The target is a DUF3077 domain-containing protein from Pseudomonas: MDDQASTVADTLELLHLKQVAIRAALEELSLWVSHRGSVHIHENVMAALAILDIHAEAISSGLERLRA

The starting binder is a nanobody: QVQLQESGGGLVQAGGSLRLSCAASGRTTNAASMGWFRKAPGKEREFVAAINLFTGITYYADSVKGRFAFSRDNAKNTVYLQMNSLKPEDTAVYYCVAGRGSLRYGGPDSPNYYWGQGTQVTVSS

Predicted structure:
């Protein structure tokens, strides 16, 4: 049981890290797009990333509870 | 939240070296990048150096390229900035920063950055 629970928590943490990496890559591209004049595209992307950031905090909280 | 603690600042003669350290704690898995900004009196905060925590790729401001070197210790959630060939114009408070995205492009006013308290670096002639 503890081995299975540890595997679940480790797997969820990897999924979280994957999302954090993708989020960072999207922001980098979005800033590059903005500098080339597509400000509205950048604004829409950043609004979506803000939603992801809220969920990232909730996921972090859940991982803390799982590992407590 | 990510907490950052800098160390290693001080007074050094021009041409000398210092190594800054920044230890991260808290929800460190929410950060994708770590780096350094600096603030000199009468100037705006400026980007110095950053690392992408996933790829290990480092970036430097033009004013410090070839003189400063970034490194990290993943086991300790710590990054280092080796500062060589220091000049009086490097005098500033150096802030460790962690972010969810680009430190290089995002600017100092991004609401998604976590900031350290700063460490003073003073380079005398």
């Amino acid at each position: 049981m503890d081995d299975q629970a540890s595997t679940v928590a480790d797997t969820l943490e990897l999924l979280h890290l994957k999302q954090v990496a993708i989020r960072a890559a999207l922001e980098e591209l979005s800033l590059w797009v903005s500098h080339r004049g597509s400000v509205h595209i950048h604004e829409n992307v950043m609004a979506a990333l803000a939603i992801l950031d809220i969920h990232a905090e909730a996921i972090s909280s859940g991982l803390e509870r799982l590992r407590a | 939240q990510v907490q950052l603690q800098e160390s290693g600042g001080g007074l050094v003669q021009a041409g000398g070296s210092l190594r800054l350290s920044c230890a991260a704690s808290g929800r460190t898995t929410n950060a994708a990048s770590m780096g350094w900004f600096r603030k000199a009196p009468g100037k705006e905060r400026e980007f110095v150096a950053a690392i992408n925590l996933f790829t290990g790729i480092t970036y430097y401001a033009d004013s410090v390229k070839g003189r400063f070197a970034f490194s990290r210790d993943n086991a300790k959630n710590t990054v280092y900035l080796q500062m060589n060939s220091l000049k009086p114009e490097d005098t500033a408070v150096y802030y460790c920063v962690a972010g969810r995205g680009s430190l290089r492009y995002g600017g100092p006013d991004s609401p998604n950055y976590y900031w350290g308290q700063g460490t003073q670096v003073t380079v005398s002639s």

The site is helical, with a nonpolar patch at target Leu17, Val20 and Ala21 and acidic residues including Glu27, Glu28, Asp53, Glu57 and Glu64. All structures and binding outcomes here are predictions, with no experiment behind them.

Numbering runs sequentially along each chain, not by an antibody scheme. Substituted residues belong to the binder, and the residues they contact belong to the target. Each variant is compared with the reference, the best design so far.

In CDR1, Asn30 hydrogen-bonds to His16, Glu57 and Ser60, while in CDR2, Phe54 covers Leu17, Val20 and Ala21. Would N30S with F54I tighten or loosen the grip?

Prediction: Loosen it. The variant cannot be placed reliably. Serine may be too short for asparagine's bonds, and isoleucine lacks the ring's broad face.

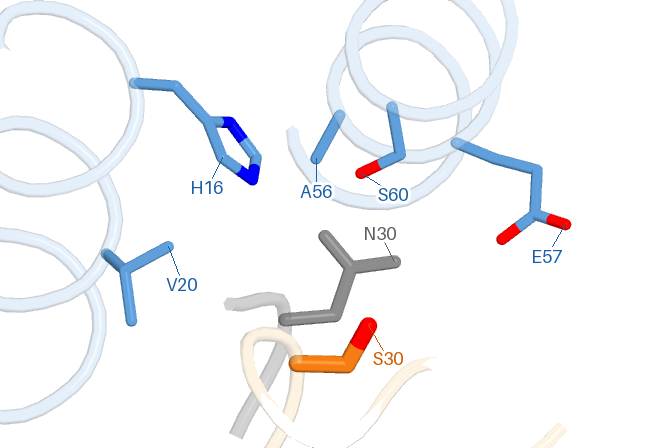
N30S beside target His16, Glu57 and Ser60, with the old side chain gray, the new one orange and the target blue. In every panel, a dashed line is a polar contact in that particular model; the discussion ignores those that don't recur across predictions.

Imagine a variant carrying T29A and A31G in CDR1, where Thr29 rests on Leu17 and Ala31 grazes Val20. How would its affinity compare?

Prediction: Lower than the reference. Its position is uncertain, but both substitutions remove nonpolar surface, and glycine may make the loop floppier.

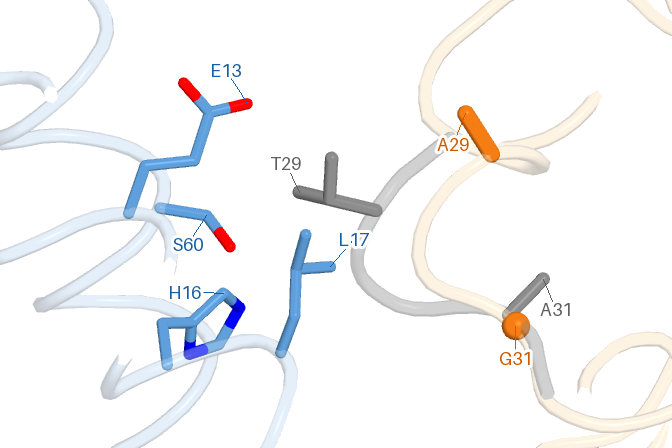
T29A and A31G near target His16 and Leu17.

Phe54 lies on the nonpolar patch, and Ser102 in CDR3 brushes Glu27, Glu28 and Leu31. Would F54L with S102R mature affinity?

Prediction: No, it erodes affinity sharply. No dependable arrangement emerges. Arginine might seem suited to the glutamates, but its bulk or the loss of the ring could outweigh that attraction.

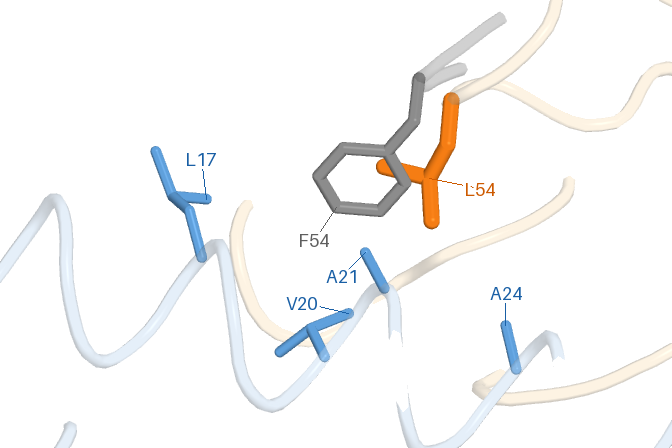
F54L beside target Leu17, Val20 and Ala21.

In CDR3, Arg100 forms salt bridges with Asp53 and Glu57 and leans on Arg23; Gly101 skims Arg23, Ala24 and Glu27. Should we worry about R100K with G101L?

Prediction: Yes, binding is much worse, and the geometry is unresolved. Lysine keeps the charge but lacks arginine's forked, flat tip, and leucine may crowd the helix.

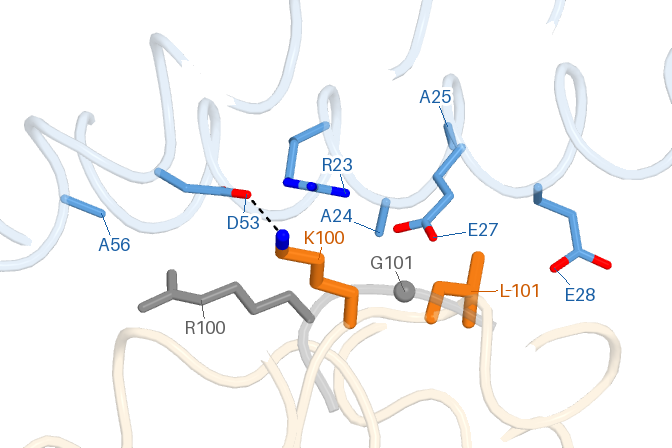
R100K and G101L near target Arg23, Ala24, Glu27 and Asp53.

Would A31S with F54V strengthen or weaken the hold, given that Ala31 just reaches Val20 and Phe54 spans the nonpolar patch?

Prediction: Weaken it. Ser31 still grazes Val20, but Val54 keeps only Ala21. Uncovering Leu17 and Val20 is the likelier cost.

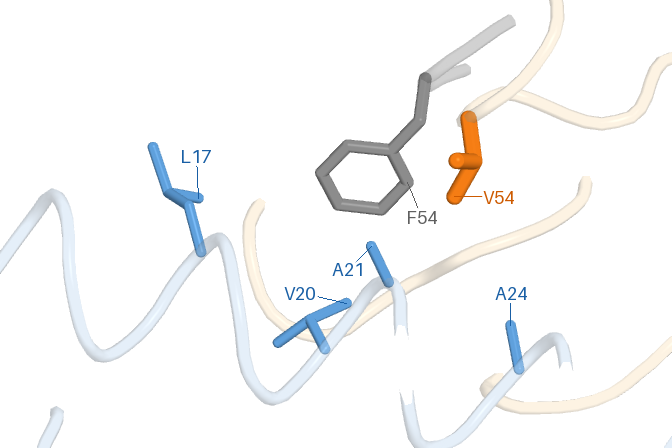
F54V beside target Leu17, Val20 and Ala21.

Suppose F54N replaces the ring on that patch, and Y105D replaces a CDR3 tyrosine lying against Glu28, Leu31 and His35. Where does affinity land?

Prediction: Below the reference. Asn54 retains only Ala21, and Asp105 has no lasting partner. A polar amide suits the patch poorly, and Glu28 may repel the aspartate.

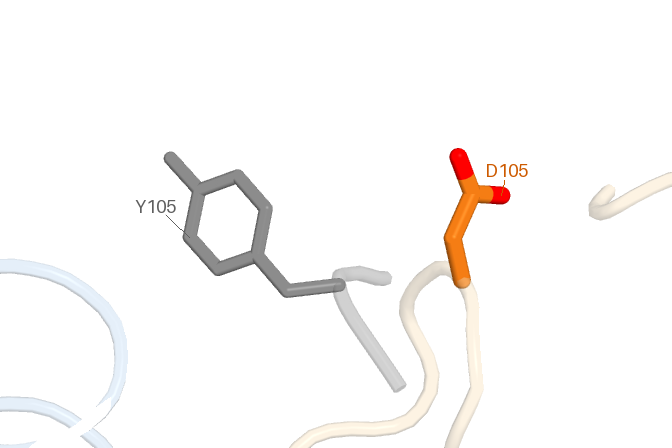
Y105D, with the old binder laid onto the new pose and no target residue close enough to draw.

Thr29 sits against Leu17, and Arg100 bridges Asp53 and Glu57. Does T29I with R100Q count as affinity maturation?

Prediction: No, affinity falls. The binder's placement is unclear. Neutral glutamine cannot form salt bridges, a plausible cause, though isoleucine may contribute.

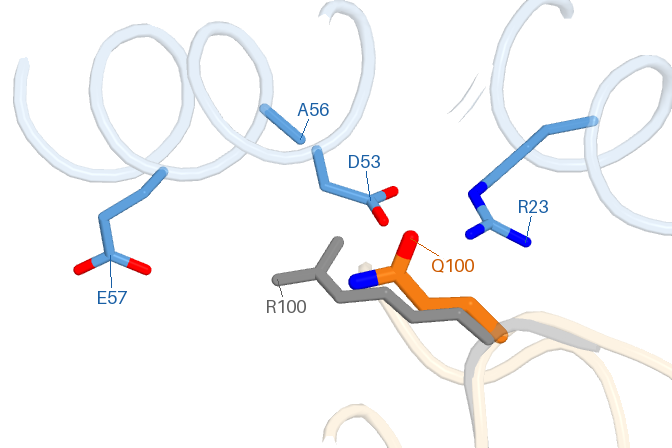
R100Q near target Arg23, Asp53 and Glu57.

Tyr59 in CDR2 has no persistent partner, while Arg104 in CDR3 forms a salt bridge with Glu28. Is Y59H with R104Y cause for concern?

Prediction: No, it should enhance binding. Neither new residue holds a stable contact, so the contacts leave the gain unexplained, although the salt bridge appears dispensable. Both substitutions enter the reference.

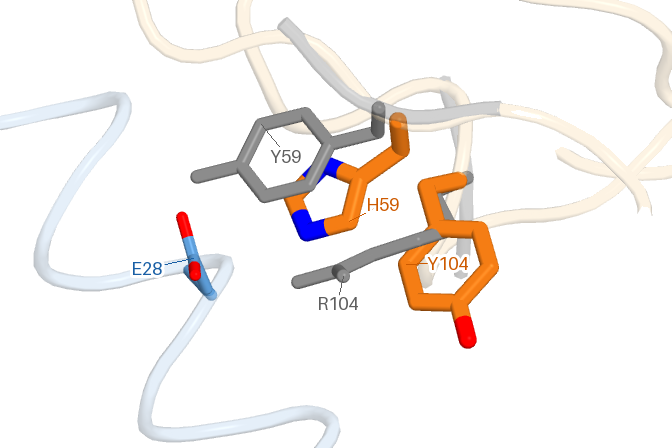
R104Y and Y59H, with target Glu28.

Arg27 in CDR1 forms salt bridges with Glu57 and Glu64 and lies along Ser60 and Ser61; Asn30 bonds to His16, Glu57 and Ser60. Would R27V with N30K tighten or loosen the grip?

Prediction: Loosen it greatly. No trustworthy complex results. Valine gives up the charge, and lysine cannot both donate and accept hydrogen bonds as asparagine does.

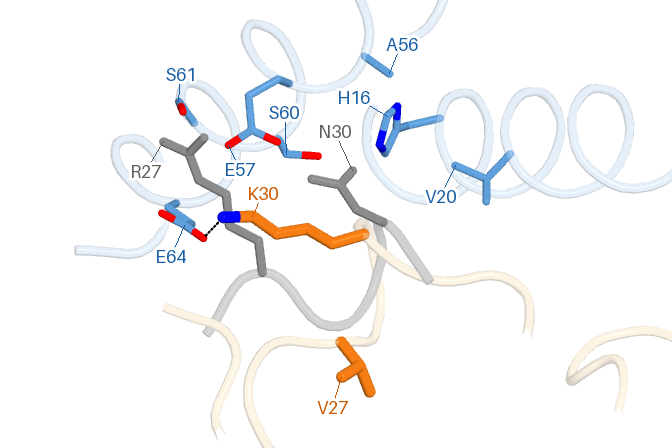
N30K and R27V near target His16, Glu57, Ser60 and Glu64.

In the current reference, Thr29 hydrogen-bonds to His16 and touches Leu17, while Ser110 in CDR3 brushes Glu27. How would a variant with T29V and S110N compare?

Prediction: Affinity is roughly unchanged. Val29 bonds to His16 through its backbone and nestles against His16 and Leu17, so threonine's hydroxyl seems unnecessary. Asn110 hydrogen-bonds to Glu27, without a net gain. Neither is kept.

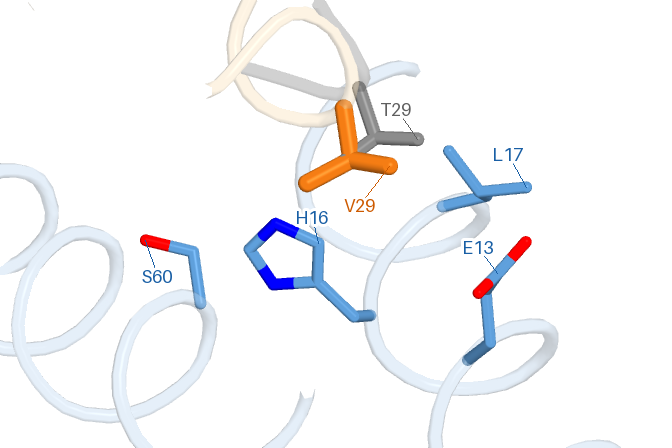
T29V beside target His16 and Leu17.

Would R27F with F54V mature affinity, replacing the arginine paired with Glu57 and Glu64 and the ring on the nonpolar patch?

Prediction: No, it erodes affinity severely. Phe27 lies on Ser60, Ser61 and Glu64 without salt bridges, and Val54 again reaches only Ala21. The drop exceeds that of the earlier Val54 variant, suggesting that packing cannot replace Arg27's charge.

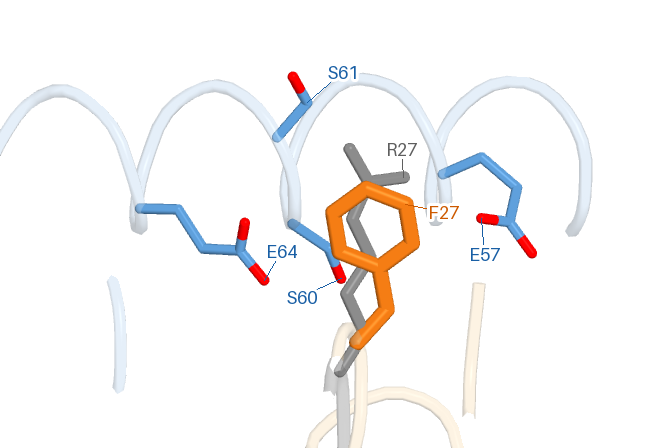
R27F beside target Glu57, Ser60, Ser61 and Glu64.

In CDR3, Ser102 lightly touches Glu28, and Gly106 lightly touches Leu31. Might S102H with G106F harm binding?

Prediction: Yes, binding worsens. His102 presses against Ala24 and Glu28, and Phe106 against Glu27 and Leu31. The added contact does not explain the loss; the rings may strain the loop or bury acidic groups unfavorably.

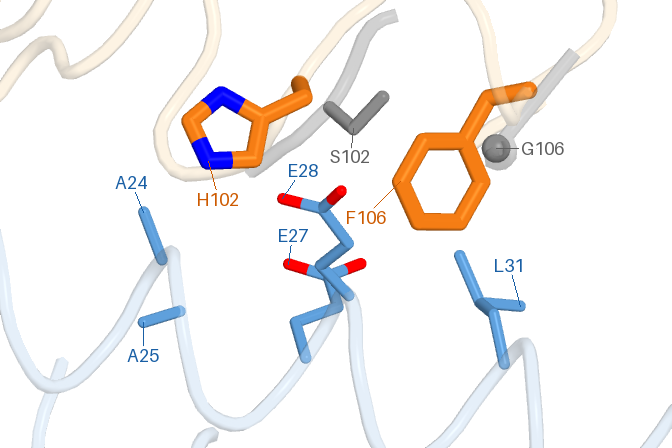
S102H and G106F near target Ala24, Glu27, Glu28 and Leu31.

Arg100 pairs with Asp53 and Glu57, and Tyr105 now rests on Glu28 alone. Would R100H with Y105I firm up or relax the hold?

Prediction: Relax it considerably, with no credible placement. Histidine is shorter than arginine and mostly neutral, so it probably cannot sustain the bridges. Isoleucine's share is unknown.

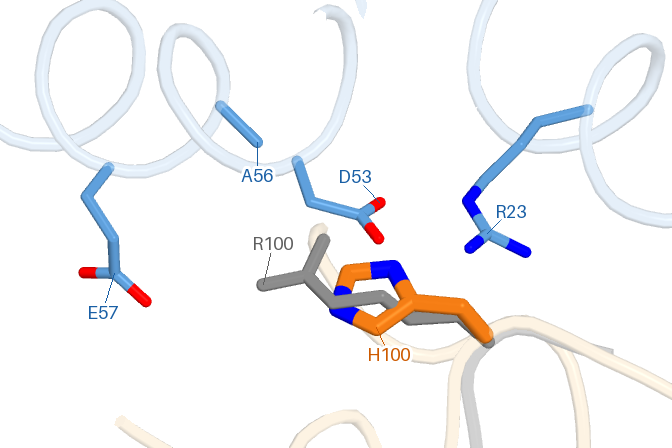
R100H near target Arg23, Asp53 and Glu57.

Picture R100Y and Y105W at those same positions, facing Asp53 and Glu57 on one hand and Glu28 on the other. What happens to affinity?

Prediction: It falls far below the reference. The binding geometry is doubtful. Tyrosine offers the acids a hydroxyl but no positive charge, and tryptophan's bulk may add to the trouble.

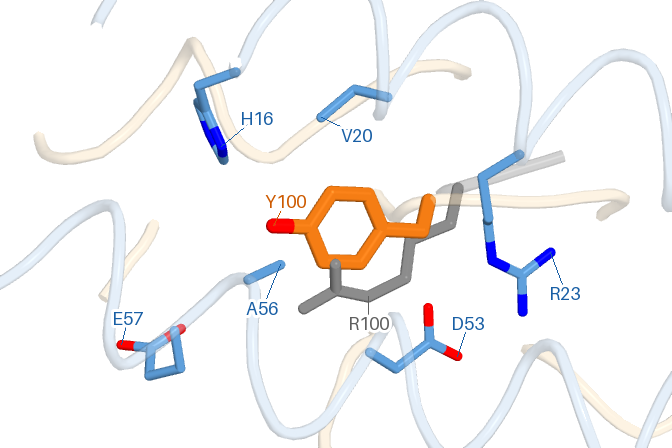
R100Y near target Arg23, Asp53 and Glu57.

Arg27 engages Glu57 and Glu64, and Phe54 covers Leu17, Val20 and Ala21. Is R27Y with F54Y a maturing change?

Prediction: No, affinity drops steeply. The variant finds no convincing orientation. Position 27 again loses its charge, which could suffice, so the effect of the extra hydroxyl at 54 remains open.

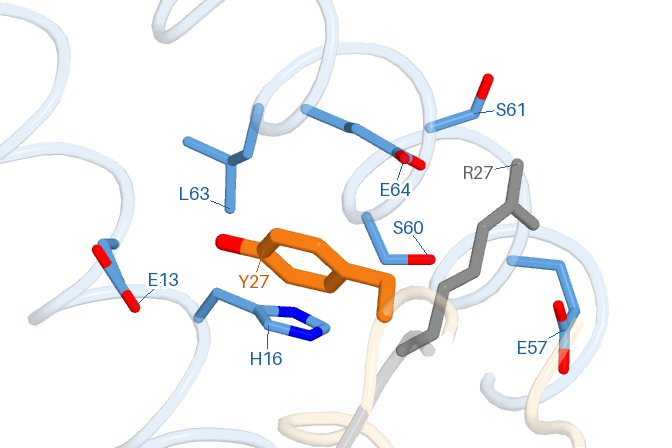
R27Y near target Glu57, Ser60, Ser61 and Glu64.

Tyr105 leans on Glu28, and Ser110 just reaches Glu27. Should Y105N with S110N worry us?

Prediction: No, binding should improve. Asn105 settles against Leu31, Asn110 hydrogen-bonds to Glu27, and binder Ser102 now packs against Glu28. Since S110N brought no gain alongside T29V, the smaller, neutral residue at 105 may help the loop seat, though neither substitution is tested alone. Both are carried forward.

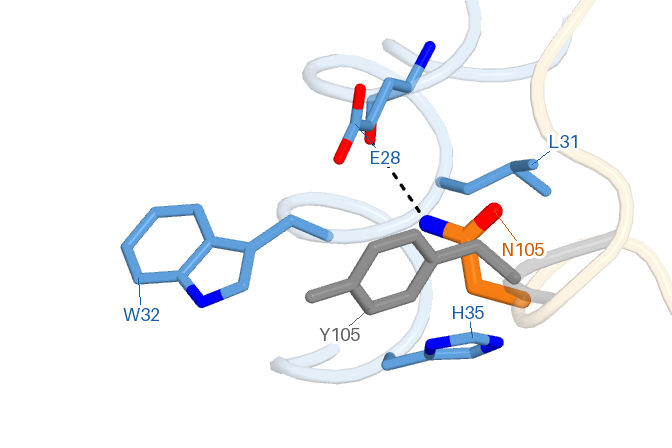
Y105N near target Glu28, Leu31, Trp32 and His35.

Thr29 touches Leu17, while Arg100 lies against Arg23 and bridges Asp53 and Glu57. Would T29L with R100T tighten or loosen the grip?

Prediction: Loosen it greatly. Leu29 reaches Glu13 as well as Leu17, and binder Asn30 gains Ala56, but Thr100 keeps only Arg23. The lost salt bridges probably outweigh the added packing.

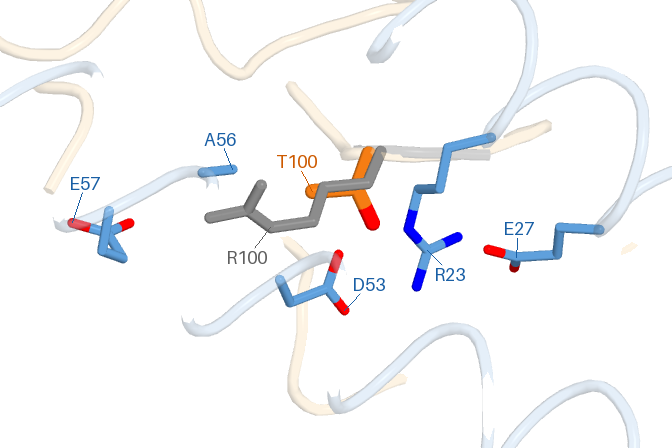
R100T near target Arg23, Asp53 and Glu57.

Consider F54N with R100I, changing the ring over Leu17, Val20 and Ala21 and the arginine at Asp53 and Glu57. How does affinity compare?

Prediction: Much lower than the reference. The structure is too uncertain to read. A polar group facing nonpolar residues and a hydrocarbon facing acids are both likely mismatches.

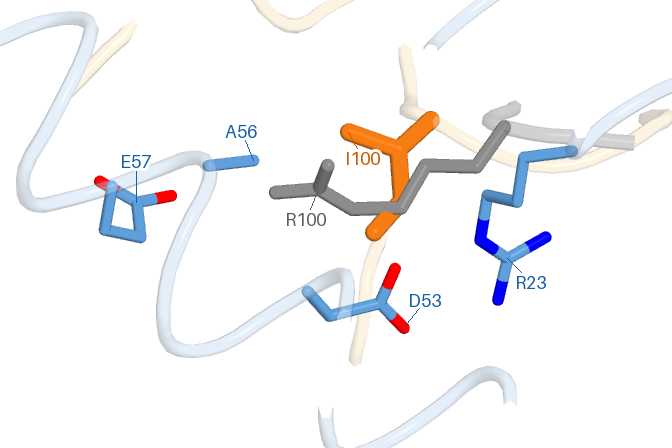
R100I near target Arg23, Asp53 and Glu57.

Thr29 rests on Leu17, and Ala31 skims Val20. Would T29V with A31T mature affinity?

Prediction: Yes, it matures affinity. Val29 packs against His16 and bonds to it through the backbone, while Thr31 still only grazes Val20. Binder Arg27 gains a hydrogen bond to Ser60, and Asn30 gains contact with Ala56. The pair may settle CDR1 more snugly, though the credit cannot be divided. Both are kept.

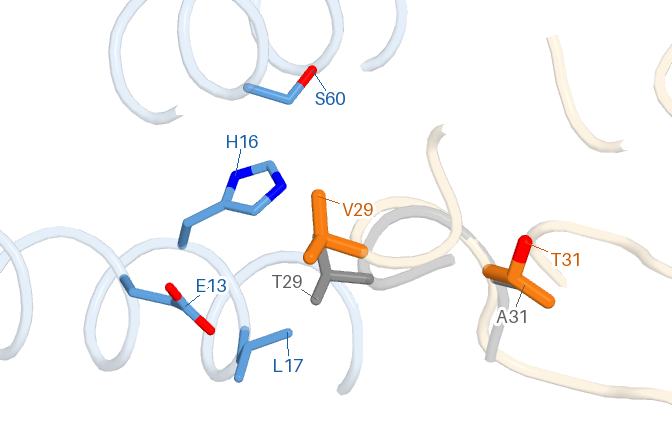
T29V and A31T near target His16, Leu17 and Ser60.

The best design overall carries T29V, A31T, Y59H, R104Y, Y105N and S110N: QVQLQESGGGLVQAGGSLRLSCAASGRTVNTASMGWFRKAPGKEREFVAAINLFTGITHYADSVKGRFAFSRDNAKNTVYLQMNSLKPEDTAVYYCVAGRGSLYNGGPDNPNYYWGQGTQVTVSS

It is predicted to bind far better than the start, with moderate confidence in the interface. In this complex, binder Tyr104 also packs against target Glu28 and hydrogen-bonds to it.

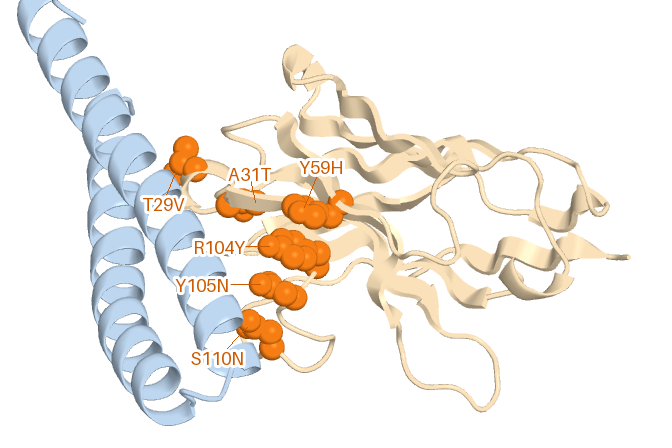
The whole final complex, with the target pale blue, the binder pale orange and the side chains that differ from the start as orange spheres.

The predictions favor a binder with arginine at 27 for target Glu57 and Glu64, and at 100 for target Asp53 and Glu57. They favor asparagine at 30 for hydrogen bonds to target His16, Glu57 and Ser60, and phenylalanine at 54 to cover target Leu17, Val20 and Ala21. Every variant replacing one of these fares worse, although each carries a second substitution.

Around that core, the favored binder has compact, branched Val29 and Thr31 in CDR1, and neutral polar side chains in CDR3: Ser102 and Tyr104 at target Glu28, Asn105 at target Leu31, and Asn110 at target Glu27. Binder His59 comes along with no evident role. The predictions argue against removing the charge at 27 or 100, shrinking the side chain at 54, placing an acid at 105, or adding bulk at 101, 102 and 106, even where that bulk makes new contacts.